# Redesigning a minibinder for a Burkholderiaceae transferase family hexapeptide repeat protein

Target sequence: MAPYRFVYRLIVDWVMGIDIPCRVTLGRGVVLYHSVGIVINEAVKMGDGCIIRHGVTIGNKLGDDGESDPPTIGNRVEFGAGAIVIGDILIGDEAIIGAGSVVTRDVAPGAVVVGNPAREVARHAPRVR

Starting binder: SEMDEYAKNPEALEALVHRRLIKTLMIARIGAAAAVDEIGGDSPEAREIKEDIDKIFNFLMSQAPEVAKAITKLLRFLHAKVKKEDQ

Here is the predicted structure of the unmutated complex.
Amino acid sequence: MAPYRFVYRLIVDWVMGIDIPCRVTLGRGVVLYHSVGIVINEAVKMGDGCIIRHGVTIGNKLGDDGESDPPTIGNRVEFGAGAIVIGDILIGDEAIIGAGSVVTRDVAPGAVVVGNPAREVARHAPRVR
Amino acid sequence: SEMDEYAKNPEALEALVHRRLIKTLMIARIGAAAAVDEIGGDSPEAREIKEDIDKIFNFLMSQAPEVAKAITKLLRFLHAKVKKEDQ
Repeated sequence: MAPYRFVYRLIVDWVMGIDIPCRVTLGRGVVLYHSVGIVINEAVKMGDGCIIRHGVTIGNKLGDDGESDPPTIGNRVEFGAGAIVIGDILIGDEAIIGAGSVVTRDVAPGAVVVGNPAREVARHAPRVR
Repeated sequence: SEMDEYAKNPEALEALVHRRLIKTLMIARIGAAAAVDEIGGDSPEAREIKEDIDKIFNFLMSQAPEVAKAITKLLRFLHAKVKKEDQ
């Protein structure tokens, strides 16, 4: 195989591929308030210092073949009670997910989203440190 | 065949590359922080290293749009070569 074909295949596979996660990774200092009814998919990657309230669901998008990667979540994200965060989406650092919100699209760092479907209602600069 | 579709729409390809790059960086930071925690626990040294990891991550995130453009150019270049040879 010519070297440029190998490089091409690597990049294409990276861009188009689905990660096959082995286990959930939760950062240090994640706080679960009243952990009843919290469901986090086994493949979720979550950073440090997140706050997860009761009834929160974080998982991949339900489809006919279950093909979606789960959410990738940064540091110090807050999930209000009953929030649903579904799909191959990116949640930036210090985002705030309003209670009862249904989040199916990427959330920018420091954004506050609410509703079903969730929409950004505010955005704050992420805290230094 | 999916790459053939994206080759016709470089803006969509660049957006896909950019999003994939952001995801890769986020996962790498999570993994690096987890490795630091495994080695150093909740020590002051581990916390300081994780602060440095965050600084590196923030810098790489700031460069992600330009890197995505460069990767997209390379990918389109390689695709054109591969497609010609497969004719």

All structures and binding effects here are computed predictions, however plausible, and none has been measured.

## Round 1: leucine 21 to isoleucine, lysine 23 to glutamate

Both substitutions fall in the binder's second helix. Leu21 rests on target Trp14, while Lys23 lies against target Leu90 and forms salt bridges with Asp19, Asp69 and Asp88.

Checked in silico, the pair looks like a downgrade, so the starting design remains the parent. No reliable bound structure emerges. A negative charge among three aspartates is the obvious suspect, though Ile21 may contribute.

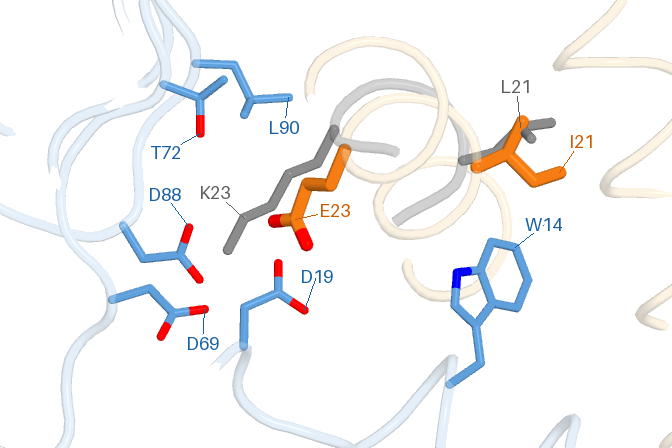
Leucine 21 to isoleucine and lysine 23 to glutamate, overlaid on the parent's pose near target Trp14, Asp19, Asp69 and Asp88, with old side chains gray, new ones orange and target residues blue. Here and below, any dashes link polar atoms that lie close in one sampled model; the description keeps to bonds found in a majority of the models.

## Round 2: leucine 21 to phenylalanine, lysine 50 to arginine

Leu21, the neighbor of target Trp14, becomes aromatic. Lys50, in helix 3, pairs with target Asp48 but also sits near the positive Arg28.

The predicted effect on binding, judged against the parent, is a reduction, and both are dropped. The model cannot place this variant confidently. Position 21 may be particular about shape, or the larger arginine may crowd Arg28.

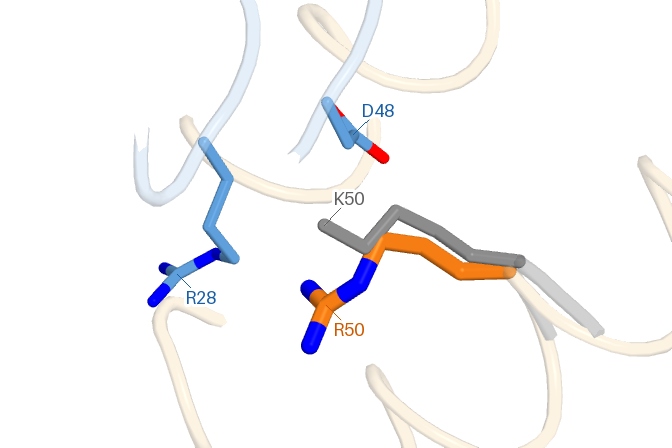
Lysine 50 to arginine, with target Arg28 and Asp48.

## Round 3: isoleucine 27 to threonine, arginine 29 to aspartate

In helix 2, Ile27 only grazes target Asp19, Lys45 and Thr72, while Arg29 forms a salt bridge with target Asp93.

Taken together, these substitutions appear to disfavor binding in the model, and the parent stays. The binding mode becomes uncertain. Asp29 would turn an attraction into a repulsion, and threonine offers less hydrophobic surface than isoleucine.

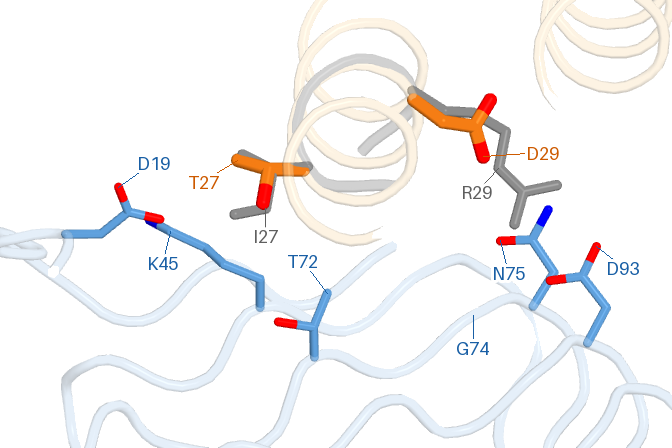
Isoleucine 27 to threonine and arginine 29 to aspartate, overlaid on the parent's pose near target Asp19, Lys45, Thr72 and Asp93.

## Round 4: isoleucine 30 to leucine, lysine 55 to glutamate

Ile30, in helix 2, packs against target Thr25, Lys45 and Met46. Lys55, in helix 3, has no consistent partner on the target.

Engineered into the parent, the pair is predicted to tighten binding, and this variant becomes the new parent. Leu30 settles against target Val24 and Lys45, and Glu55 forms a salt bridge with Arg129. Binder Val17 also picks up target Trp14. Leucine's different branching and the new charge pair could both help, but their shares are unknown.

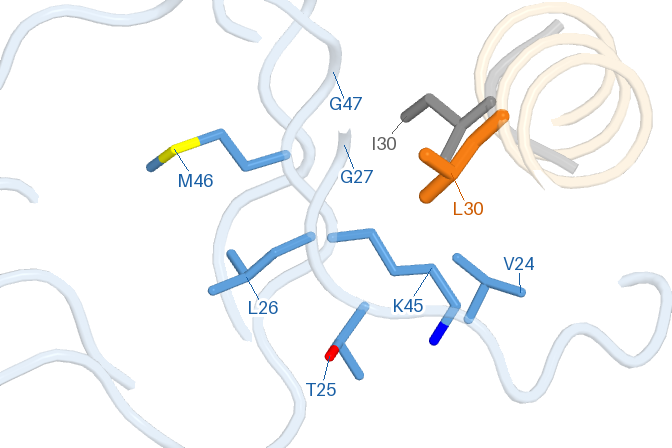
Isoleucine 30 to leucine, with target Val24, Thr25, Lys45 and Met46.

## Round 5: alanine 28 to leucine, glutamate 55 to lysine

Ala28, in helix 2, just brushes target Ile20. Glu55 holds the salt bridge to target Arg129.

Basically, this pair pushes predicted binding downward, so it is discarded. Leu28 does pack against Ile20, but neighboring binder Ile27 loses its hold on target Asp19 and Ile20, and Lys55 finds no partner. The added bulk may displace existing contacts, and the lost charge pair may cost something too.

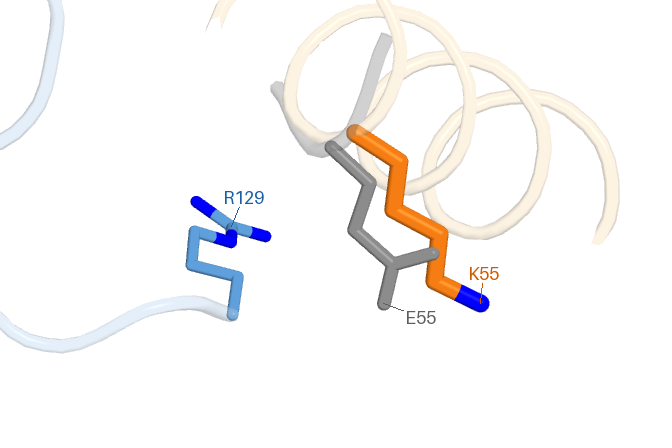
Glutamate 55 to lysine, with target Arg129.

## Round 6: isoleucine 27 to glutamate, lysine 81 to glutamate

In the current parent, Ile27 nestles among target Asp19, Ile20, Cys22 and Lys45. Lys81, late in helix 3, leans on target Tyr4.

The binder bearing both is expected to stick far worse than the parent, which is kept. No convincing complex forms. Glu27 would put a charge into a packed site beside Asp19, making it the likelier culprit.

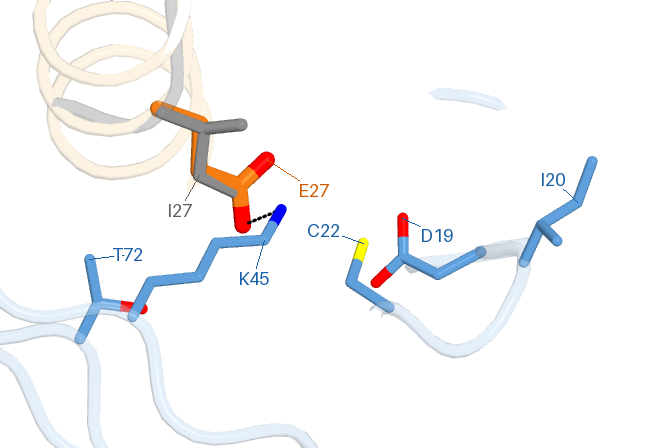
Isoleucine 27 to glutamate, with target Asp19, Ile20, Cys22 and Lys45.

## Round 7: leucine 30 to isoleucine, lysine 81 to glutamate

Leu30, which touches target Val24 and Lys45, reverts to its original residue. Lys81, beside target Tyr4, again reverses charge.

Checked in silico, this looks like a downgrade, and Leu30 and Lys81 stay. Ile30 shifts to target Thr25, Lys45, Met46 and Gly47, while binder Val17 loses Trp14 and binder Thr24 loses Ile20. Leucine may seat the whole helix better. Glu81 still touches Tyr4 in an intact complex, which points further toward Glu27 as the trouble in round 6.

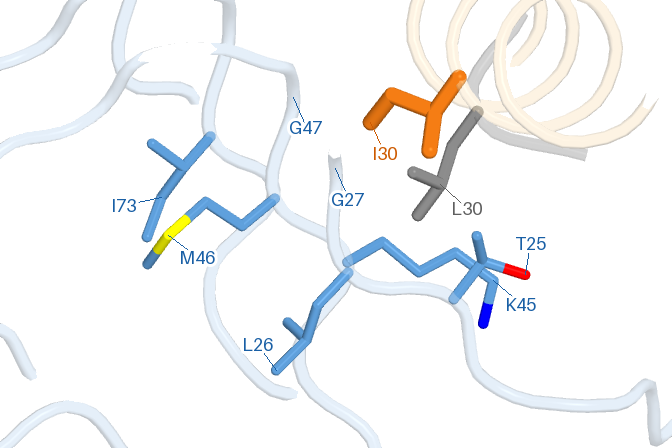
Leucine 30 to isoleucine, with target Thr25, Lys45, Met46 and Gly47.

## Round 8: arginine 20 to leucine, methionine 26 to valine, leucine 30 to aspartate

All three lie in helix 2. Arg20 hydrogen-bonds to the target backbone at Trp14 and Ile18 and pairs with Asp19. Met26 covers target Thr72, Ile73 and Leu90, and Leu30 meets target Val24 and Lys45.

The predicted effect on binding is a large reduction, leaving the parent unchanged. No dependable pose is found. Each substitution could hurt: leucine cannot make arginine's polar bonds, valine lacks methionine's reach, and aspartate puts a charge on a nonpolar contact.

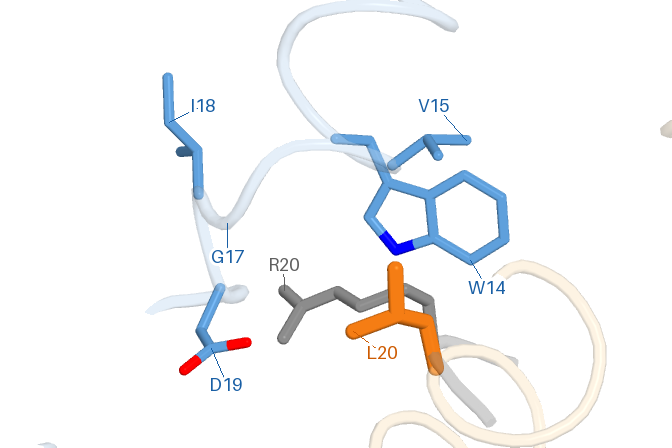
Arginine 20 to leucine, overlaid on the parent's pose near target Trp14, Val15, Ile18 and Asp19.

## Round 9: glutamate 2 to proline, isoleucine 27 to lysine, glutamate 55 to lysine

Glu2, at the start of helix 1, skims target Met16. Ile27 fills the site by target Ile20 and Cys22, and Glu55 pairs with target Arg129.

Taken together, the three appear to strongly disfavor predicted binding, and none is kept. The binder's placement is unresolved. Lys55 still allowed a complex in round 5, so suspicion falls on Pro2 or, more likely, on burying another charge at 27.

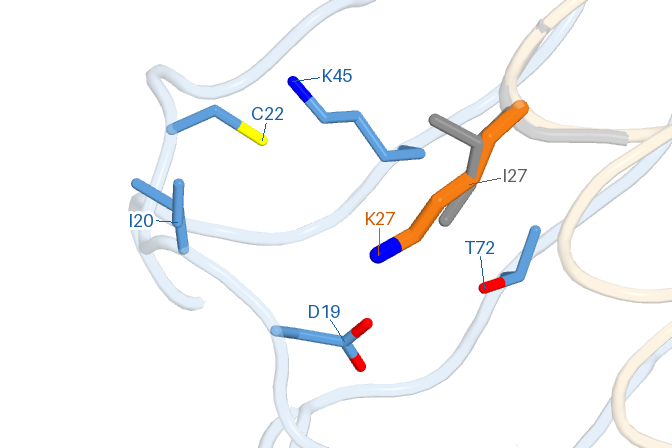
Isoleucine 27 to lysine, with target Asp19, Ile20, Cys22 and Lys45.

## Round 10: arginine 19 to histidine, lysine 81 to phenylalanine

Arg19, in helix 2, bridges target Asp88 and Asp106, hydrogen-bonds to the Asp88 backbone and lies on Leu90. Lys81 contacts target Tyr4.

Engineered into the parent, these are predicted to loosen binding sharply, so they are dropped. There is no trustworthy complex to inspect. Histidine, shorter and mostly neutral, probably cannot serve this acidic patch, though Phe81 may share the blame.

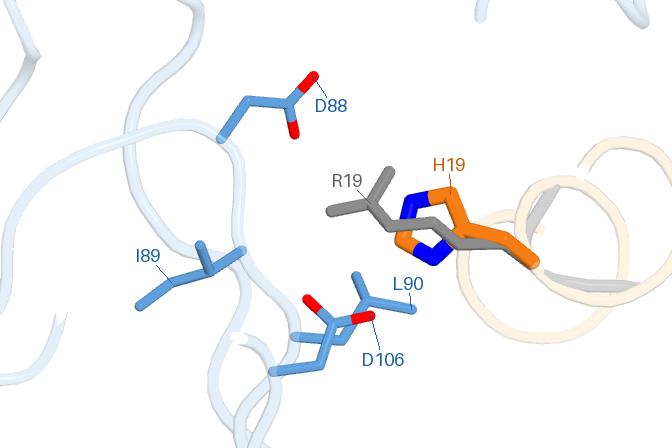
Arginine 19 to histidine, overlaid on the parent's pose near target Asp88, Leu90 and Asp106.

## Round 11: lysine 23 to glutamine, glutamate 51 to valine, glutamate 55 to aspartate

Lys23 sits among target Asp19, Asp69 and Asp88. In helix 3, Glu51 and Glu55 both pair with target Arg129.

Basically, the trio pushes predicted binding far downward, and the parent stands. Again the pose is uncertain. As in round 1, the aspartate cluster loses its countercharge, which seems the simplest explanation, although both links to Arg129 change too.

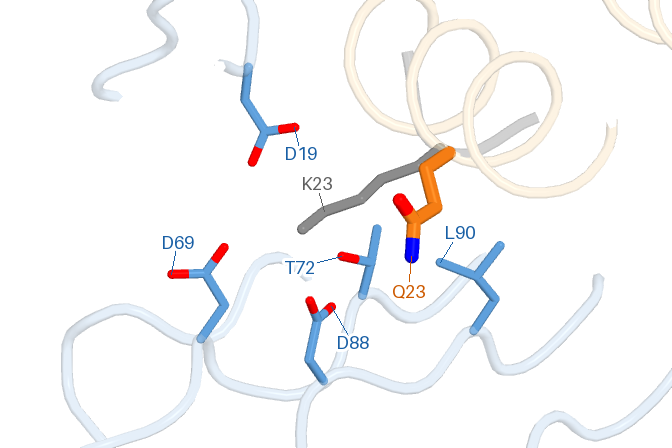
Lysine 23 to glutamine, overlaid on the parent's pose near target Asp19, Asp69 and Asp88.

## Round 12: isoleucine 27 to tryptophan, aspartate 37 to tryptophan, aspartate 54 to glutamine

Ile27 packs by target Ile20 and Cys22. Asp37, further along helix 2, pairs with target Arg28. Asp54, in helix 3, pairs with target Arg76 and hydrogen-bonds to Asn75.

The binder bearing all three is expected to stick much worse than the parent and is set aside. It has no well-defined docking position. Two salt bridges are forfeited, and tryptophan may be too large for a site that seems to suit a medium aliphatic residue.

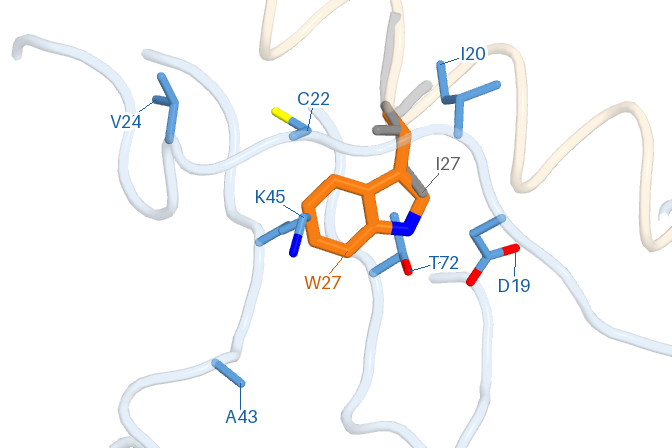
Isoleucine 27 to tryptophan, overlaid on the parent's pose near target Asp19, Ile20, Cys22 and Lys45.

## Round 13: isoleucine 22 to phenylalanine

Ile22, in helix 2, rests against target Leu90.

Checked in silico, phenylalanine looks like a major downgrade, so isoleucine stays. This substitution alone is enough to leave the complex unresolved. Both residues are hydrophobic, so shape is the likely issue: the ring may not fit against Leu90 or within the binder's own fold.

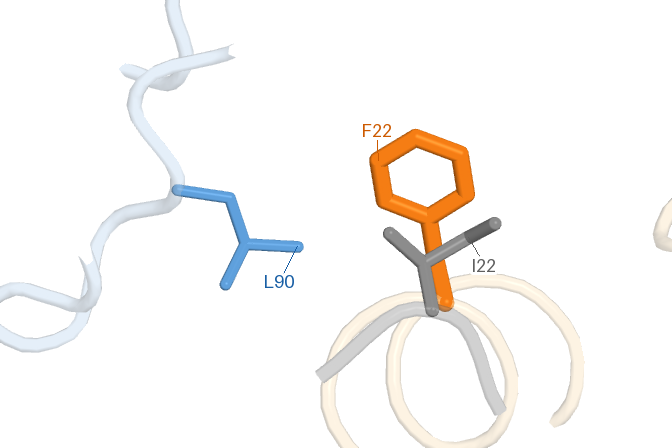
Isoleucine 22 to phenylalanine, with target Leu90.

## Round 14: glutamate 55 to glutamine, valine 82 to leucine

Glu55 pairs with target Arg129. Val82, near the end of helix 3, tucks against Tyr4, Arg5 and Tyr8 on the target's N-terminal helix.

The predicted effect on binding is a reduction, and neither carries forward. Gln55 still touches Arg129 but has no charge to pair with it. Leu82 keeps valine's partners, while binder Leu74 loses target Ile11, so the extra bulk may nudge the helices apart.

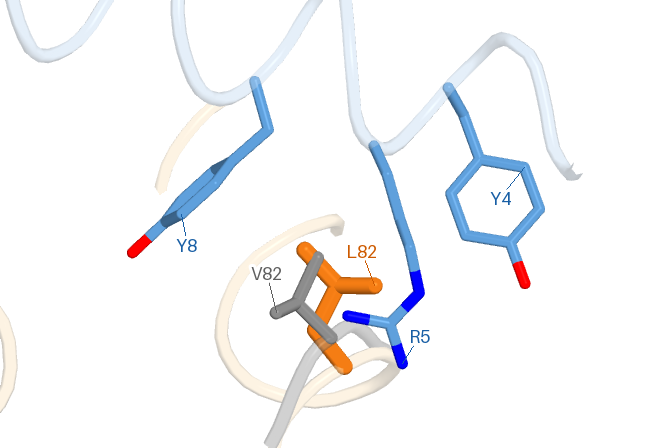
Valine 82 to leucine, with target Tyr4, Arg5 and Tyr8.

## Round 15: arginine 20 to serine, valine 82 to phenylalanine

Arg20 grips the target backbone at Trp14 and Ile18, along with the Asp19 side chain. Val82 sits against target Tyr4, Arg5 and Tyr8.

Taken together, these appear to heavily disfavor binding in the model, and the parent is retained. No credible pose results. Serine, like leucine earlier, cannot reproduce arginine's network, and phenylalanine may worsen the crowding suspected at 82.

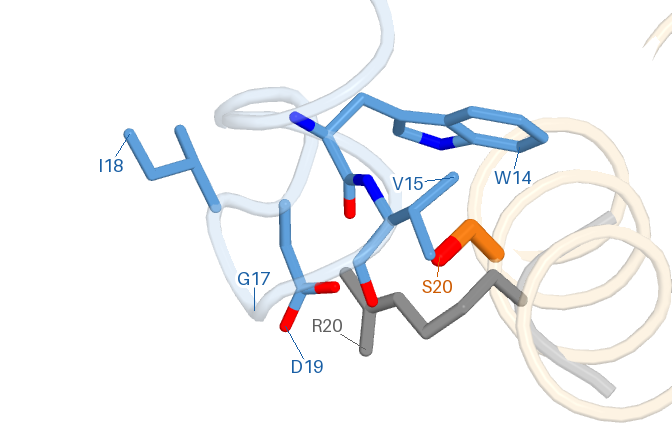
Arginine 20 to serine, overlaid on the parent's pose near target Trp14, Val15, Ile18 and Asp19.

## Round 16: glycine 31 to asparagine

Gly31, in helix 2, has no side chain and makes only glancing contact with target Cys22.

Engineered into the parent, asparagine is predicted to tighten binding, giving a new parent. Asn31 hydrogen-bonds to the target backbone at Pro21 and Arg23 and packs against Arg23, although binder Ala34 loses target Val24. The credit belongs to this one substitution, probably because its amide reaches loop backbone groups that glycine leaves unpaired.

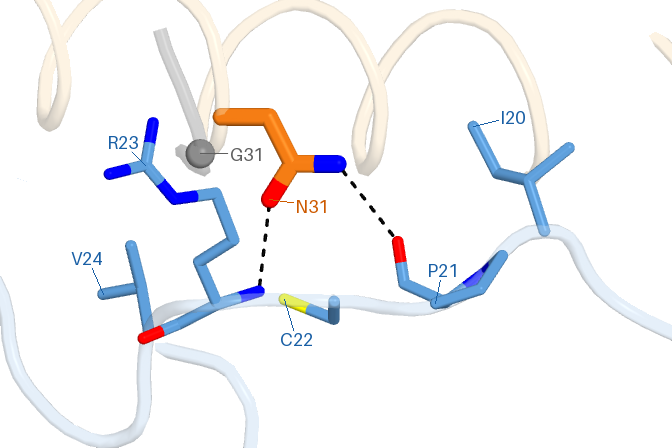
Glycine 31 to asparagine, with target Pro21, Cys22 and Arg23.

## Round 17: glutamate 2 to arginine, alanine 35 to aspartate, glutamate 51 to alanine

Glu2 lightly touches target Met16, and Ala35, in helix 2, lightly touches target Arg23. Glu51 forms a salt bridge with target Arg129.

Basically, this set pushes predicted binding upward, and all three carry forward. Arg2 packs on Met16, and Asp35 forms a salt bridge with Arg23. Ala51 gives up Arg129, while binder Arg19 loses its salt bridge to target Asp88 and binder Asp54 its hydrogen bond to target Asn75. The new contacts plausibly outweigh these losses, but no substitution can be credited alone.

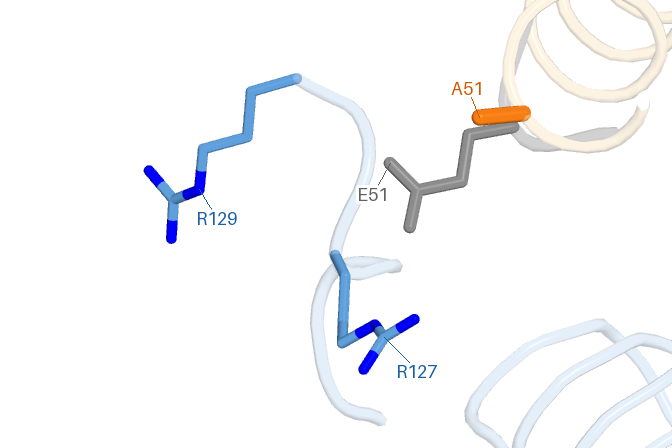
Glutamate 51 to alanine, with target Arg127 and Arg129.

## The resulting design

The best design overall is the round 17 variant: SRMDEYAKNPEALEALVHRRLIKTLMIARLNAAADVDEIGGDSPEAREIKADIDEIFNFLMSQAPEVAKAITKLLRFLHAKVKKEDQ

It carries Arg2, Leu30, Asn31, Asp35, Ala51 and Glu55. Its interface is modelled with confidence, and it is predicted to bind far better than the starting design.

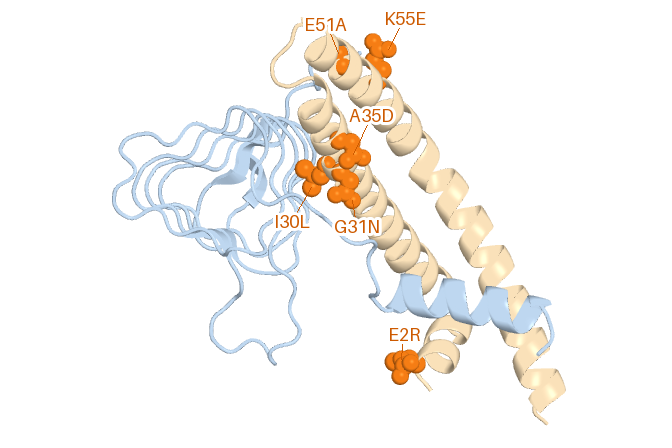
The whole final complex, with the target pale blue, the binder pale orange and side chains that differ from the start as orange spheres.

## What this target wants from a binder

The predictions favor long, positive side chains along helix 2: binder Arg19, Arg20, Lys23 and Arg29 face target Asp19, Asp69, Asp88, Asp93 and Asp106. Every variant replacing one of them fares worse, though always alongside other substitutions.

Between those charges, the models prefer medium, nonaromatic hydrophobic residues at binder positions 21, 22, 26, 27 and 30. Rings at 21 or 22, and polar, charged or very large residues at 27, are best avoided. The target loop around Arg23 suits polar partners, with binder Asn31 bonding to its backbone and Asp35 meeting its charge.

On helix 3, binder Ile71, Leu74, Leu75, Leu78 and Val82 cover the target's N-terminal helix, and the predictions lean toward keeping 82 small. Glutamate is favored at 55, but its link to target Arg129 is not a steady part of the final interface, so that contact looks secondary to the network on helix 2.